# Mutating an antibody Fv against a DUF982 protein

Our target was a DUF982 domain-containing protein from Aquibium: MAKEFEQAVVIDGPVGQVEVATARQAYDVLSDPAWPDRGPAHEEAVETALKVLDGHRSTVDAYDTFLRAAKEAGNLVE

Our starting Fv, with VH and VL each numbered sequentially: VH: EVQLVQSGAEVKKPGESLKISCKGSGYNLYYLVIGWVRQMPGKGLEWMGIILIYNSDKRYSPSFQGQVTISADKSISTAYLQWSSLKASDTAMYYCARSYVLSPAFDFWGQGTLVTVSS VL: DIQMTQSPSSLSASVGDRVTITCRASQSIGNSLNWYQQKPGKAPKLLIYAASKLQSGVPSRFSGSGSGTDFTLTISSLQPEDFATYYCQQFSNKIWTFGQGTKVEVK

Every structure and binding outcome here was computed, and none was measured in an experiment.

## VH R59L + VH V101P + VH S103F + VL W96Y

This first mutant was predicted to engage the target about as tightly as the starting design, which stayed the running best. VH L59 and F103 gave up hydrogen bonds to target V15 and D32, respectively. In exchange, VH P101 made a backbone hydrogen bond with target V15, and VH F103 lay against target P33 and A34. VL position 96 still only grazed the target. Gains and losses may have cancelled.

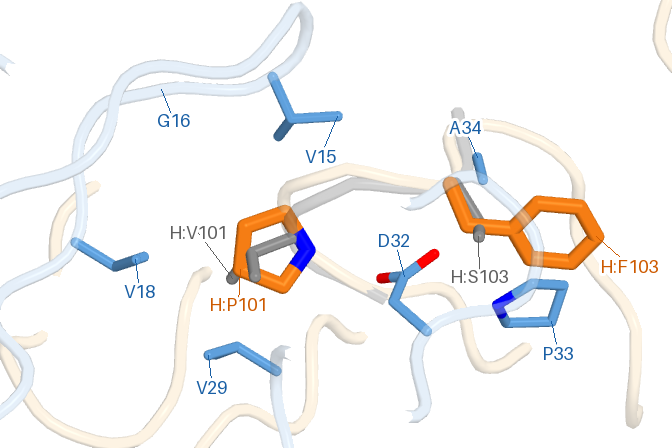
VH V101P + S103F near target V15, V18, P33 and A34, with old side chains gray, new ones orange and target residues blue. These views use one predicted model apiece and draw its polar contacts as dashes; the discussion ignores those that don't recur across predictions.

## VL F91P

Predicted binding after VL F91P fell sharply. VL F91 had only brushed target P14, and the mutant could not be placed reliably, so the contacts offered no explanation. Perhaps proline distorted CDR-L3.

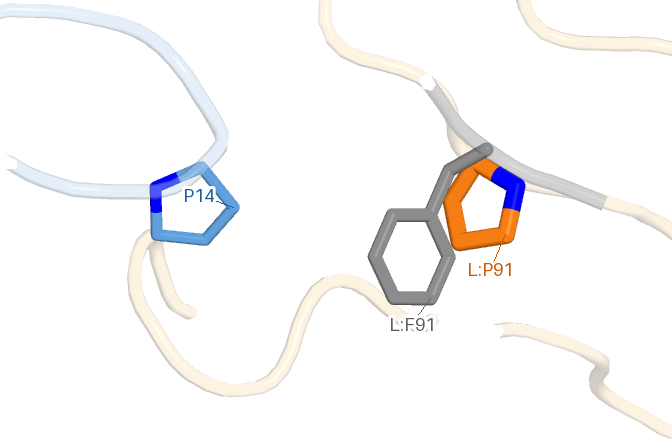
VL F91P, laid onto the earlier pose, beside target P14.

## VH V101H

When VH V101H was introduced, the modelled complex was weaker. The valine had rested on target V15 and V18, while the histidine's placement was uncertain. A larger, polar ring probably suited that hydrophobic patch poorly.

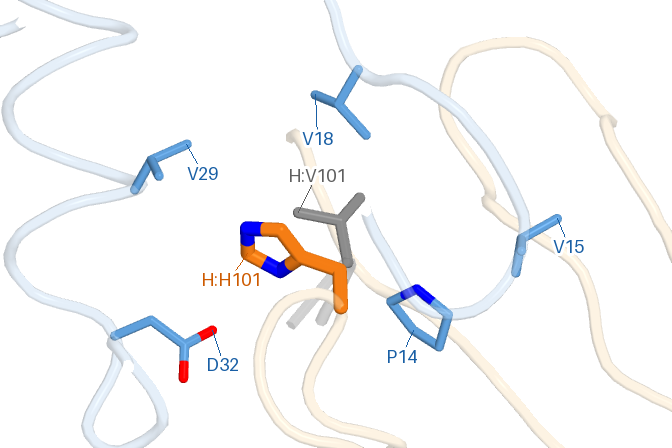
VH V101H with target V15, V18, V29 and D32.

## VH Y30R

The binder bearing VH Y30R was expected to hold the target less tightly than the running best. The tyrosine had packed against target Q25 and hydrogen-bonded to it. Arginine went instead to target D28 and S31, and neighbouring VH Y31 lost target V18, E19 and Q25, which may explain the cost.

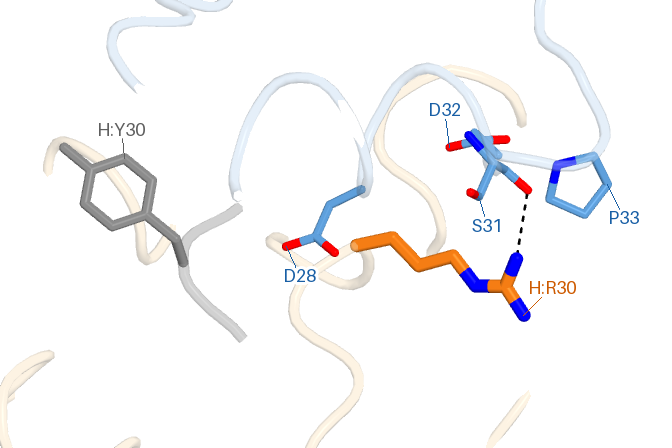
VH Y30R near target D28 and S31, with the old binder laid onto the new pose.

## VH Y30D

Computed binding after VH Y30D was reduced. The short aspartate left target Q25 and scarcely reached target R24, while VH L52 and Y54 lost contacts too. With either charge faring worse, the position seemed to prefer its aromatic ring.

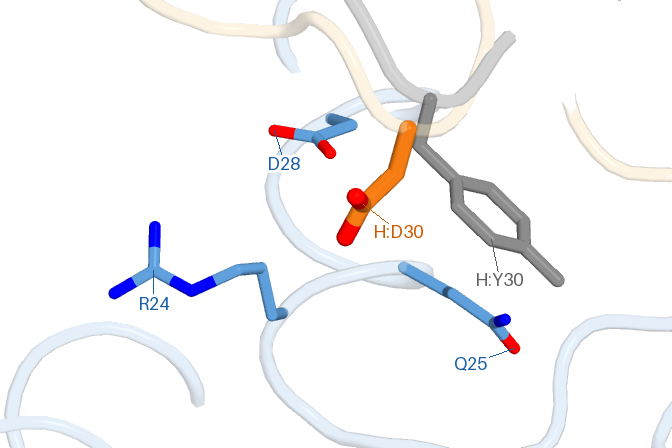
VH Y30D with target R24, Q25 and D28.

## VH N28G

With VH N28G, the predicted complex was about as tight as before, and the running best stood. The asparagine had only skimmed target D28, so glycine, which made no lasting contact, apparently sacrificed little.

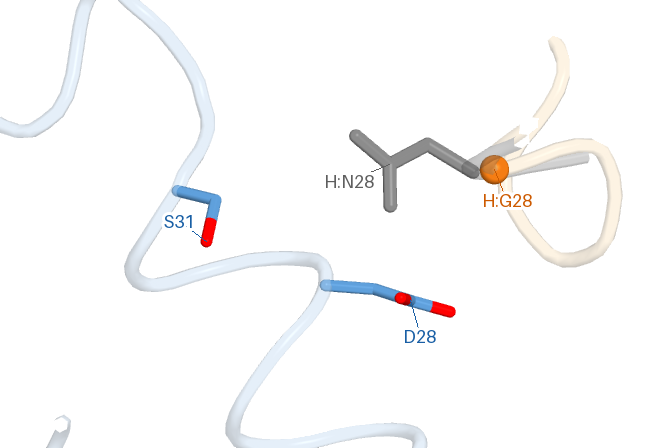
VH N28G with target D28 and S31.

## VH R59K

The VH R59K mutant was predicted to bind about as tightly as the running best, and was not kept. Lysine retained the charge but lost arginine's hydrogen bond to the backbone of target V15, suggesting that this bond was dispensable.

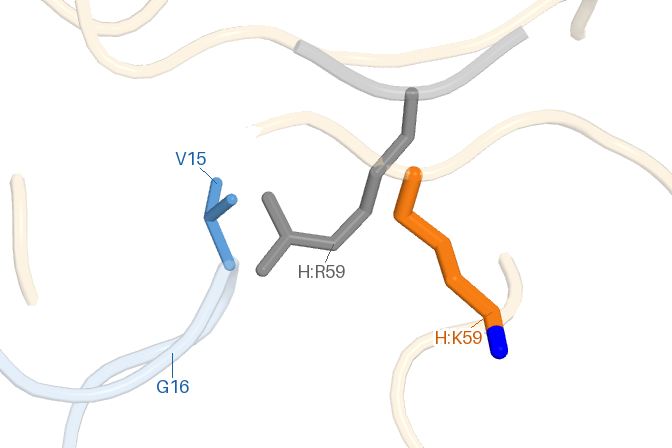
VH R59K with target V15 and G16.

## VH Y100W

Modelled binding after VH Y100W was essentially unchanged, so the starting design remained the running best. Tyrosine had hardly met target D32, whereas tryptophan covered target D32 and P33, and VL K94 gained a salt bridge to target D12. Notice that the added contacts brought no evident benefit.

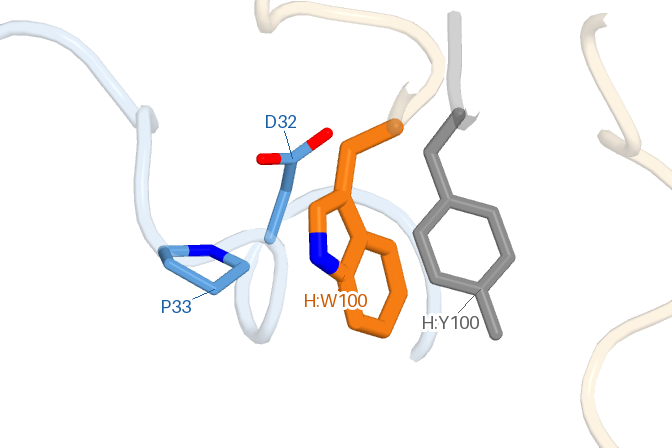
VH Y100W with target D32 and P33.

## VH V101I

When VH V101I was introduced, the predicted complex was tighter, and this mutant became the running best. Valine had sat on target V15 and V18. Isoleucine leaned on target D32 and hydrogen-bonded to it through its own backbone. One extra carbon may have reseated CDR-H3 while keeping the position hydrophobic.

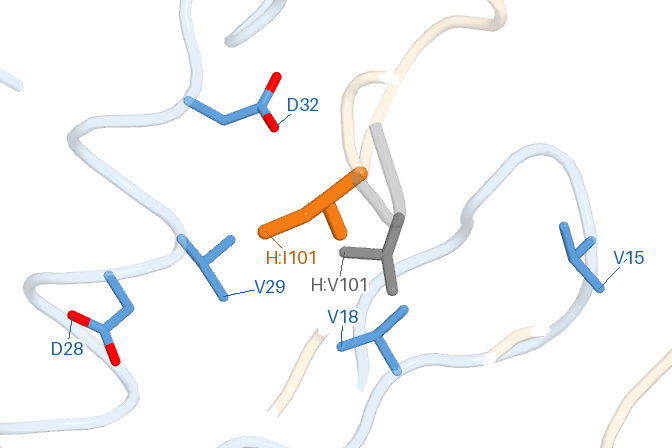
VH V101I with target V15, V18, V29 and D32.

## VH N28D

The binder bearing VH N28D was predicted to engage the target far less tightly than the running best. VH N28 had by now settled against target D28. The aspartate made no stable contact, and VH I101 lost its hold on target D32. Since glycine had been tolerated earlier, repulsion between carboxylates seemed a likelier cause than the missing asparagine.

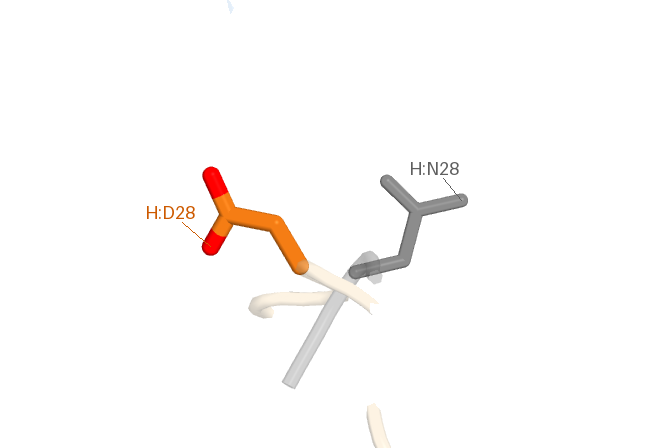
VH N28D, with the old binder laid onto the new pose and no target residue near enough to draw.

## VL W96L

Predicted binding after VL W96L improved greatly, and the mutation joined VH V101I in the running best. The tryptophan had pressed on target P14, yet leucine made no persistent contact. So where was the gain? VH P104 now met target P14, VH D57 reached target G16, and the VH L102 backbone hydrogen-bonded to target D32. Removing bulk from CDR-L3 plausibly let the VH loops settle closer.

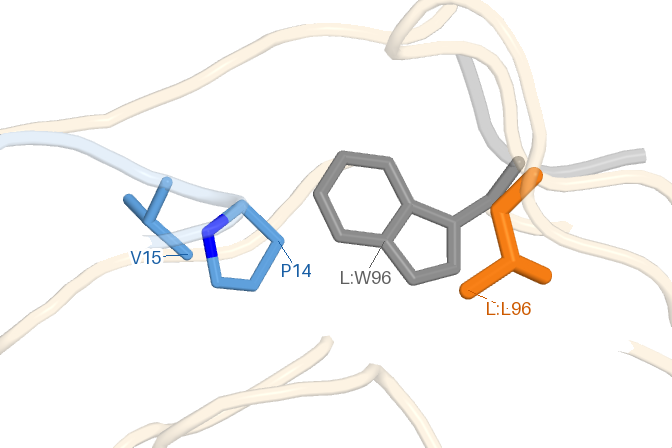
VL W96L with target P14 and V15.

## VH I101N

With VH I101N, the modelled complex was far weaker. Isoleucine had nestled against target V29 and D32, while the mutant had no dependable binding geometry. Asparagine is similar in size, so polarity was the likely problem, as with histidine.

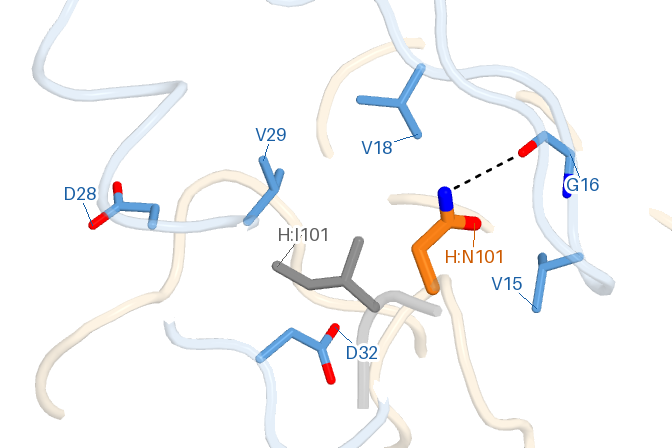
VH I101N with target V15, V18, V29 and D32.

## VH Y100E

The VH Y100E mutant was expected to bind much less tightly than the running best. Tyrosine had lain across target P33 and A34. Glutamate kept the proline contact but brought its negative charge close to target D32, and CDR-H2 lost contacts as well. Repulsion would explain why it fared poorly where uncharged tryptophan had been tolerated.

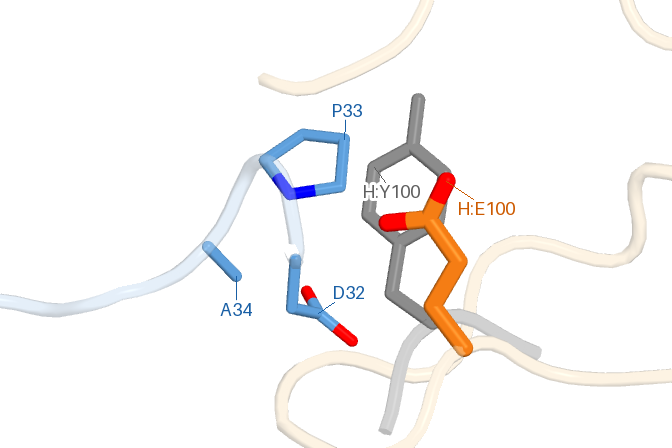
VH Y100E with target D32, P33 and A34.

## VH Y30R, in a new background

Computed binding after VH Y30R was again reduced. This time arginine stayed against target Q25, as tyrosine had, although VH I101 slipped off target V29. These modest contact changes did not clearly explain the loss.

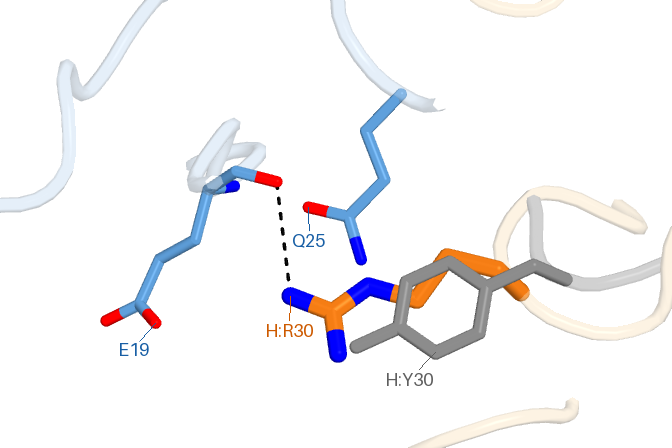
VH Y30R with target E19 and Q25.

## VH Y31F + D57S + R59K + L102F

When these VH mutations were introduced together, the predicted complex was tighter, and all four passed into the running best. VH F31 gave up tyrosine's hydrogen bond to the target E19 backbone, but added packing against target E19 and V20. VH F102 lost a backbone hydrogen bond to target D32 while extending to target I11, V29 and P36.

In CDR-H2, VH S57 eased off target G16, and VH K59 stayed on target V15 without arginine's hydrogen bonds, while VH N55 gained one to the target Q17 backbone. Broader hydrophobic packing may have helped, but no single mutation could take the credit.

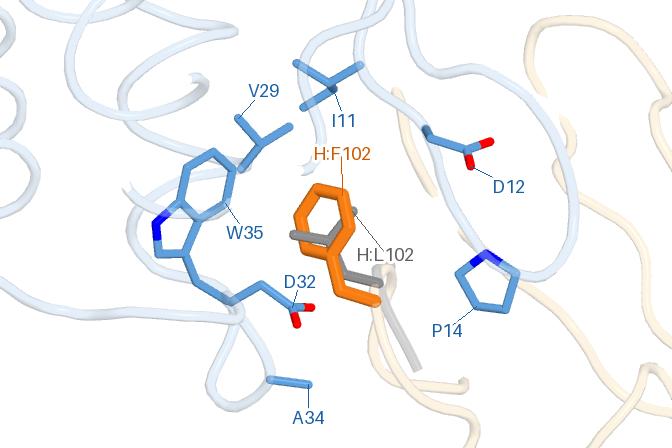
VH L102F with target I11, V29, D32, A34 and W35.

## VH F102L

The binder bearing the reversion VH F102L was predicted to hold the target about as tightly as the running best, which kept its phenylalanine. Leucine surrendered target I11, V29 and P36 but recovered the backbone hydrogen bond to target D32. The preceding gain therefore seemed not to require this ring.

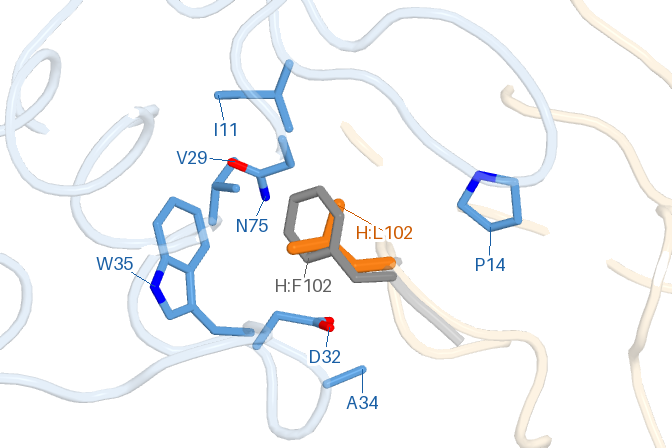
VH F102L with target I11, V29, D32, A34 and W35.

## VH F31Y + Y100E + I101L + A105S

Predicted binding after these VH mutations was reduced, and none was kept. VH Y31 regained its hydrogen bond to the target E19 backbone but left target V20. VH L101 preserved isoleucine's contacts and added target V18, and VH position 105 stayed clear of the target. VH E100 again approached target D32, making it the main suspect given its earlier result alone, although this mutant could not separate the effects.

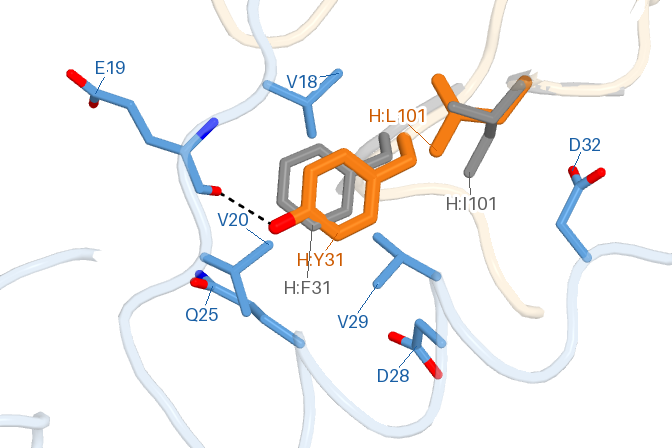
VH F31Y + I101L with target V18, E19, V20, V29 and D32.

## The resulting design

The overall best carried VH Y31F + D57S + R59K + V101I + L102F together with VL W96L. Its interface was modelled with confidence, and it was predicted to bind far better than the starting design.

Its sequence: VH: EVQLVQSGAEVKKPGESLKISCKGSGYNLYFLVIGWVRQMPGKGLEWMGIILIYNSSKKYSPSFQGQVTISADKSISTAYLQWSSLKASDTAMYYCARSYIFSPAFDFWGQGTLVTVSS VL: DIQMTQSPSSLSASVGDRVTITCRASQSIGNSLNWYQQKPGKAPKLLIYAASKLQSGVPSRFSGSGSGTDFTLTISSLQPEDFATYYCQQFSNKILTFGQGTKVEVK

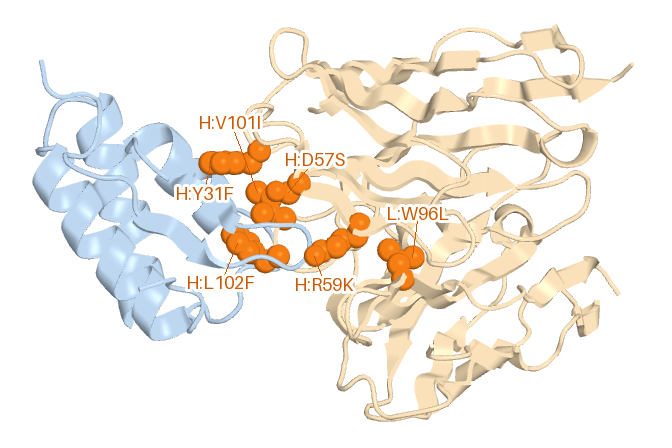
The whole final complex, with the target pale blue, the binder pale orange and side chains that differ from the start as orange spheres.

So what did this target want? The predictions favored hydrophobic side chains in CDR-H1 and CDR-H3. That meant tyrosine at VH 30 against target Q25, an aromatic ring at VH 31 over target V18 and V29, and another at VH 100 beside target P33. It also meant isoleucine at VH 101 against target V29 and D32, and leucine or phenylalanine at VH 102 by target A34 and W35. Alongside these, VH Y54 and N55 hydrogen-bonded to the backbone of the target strand around Q17. Leucine was preferred to tryptophan at VL 96, apparently leaving room for VH P104 to meet target P14.

The predictions disfavored polar residues at VH 101, either charge at VH 30 and proline at VL 91. They also weighed heavily against acidic side chains at VH 28 and VH 100, which faced the target's own D28 and D32.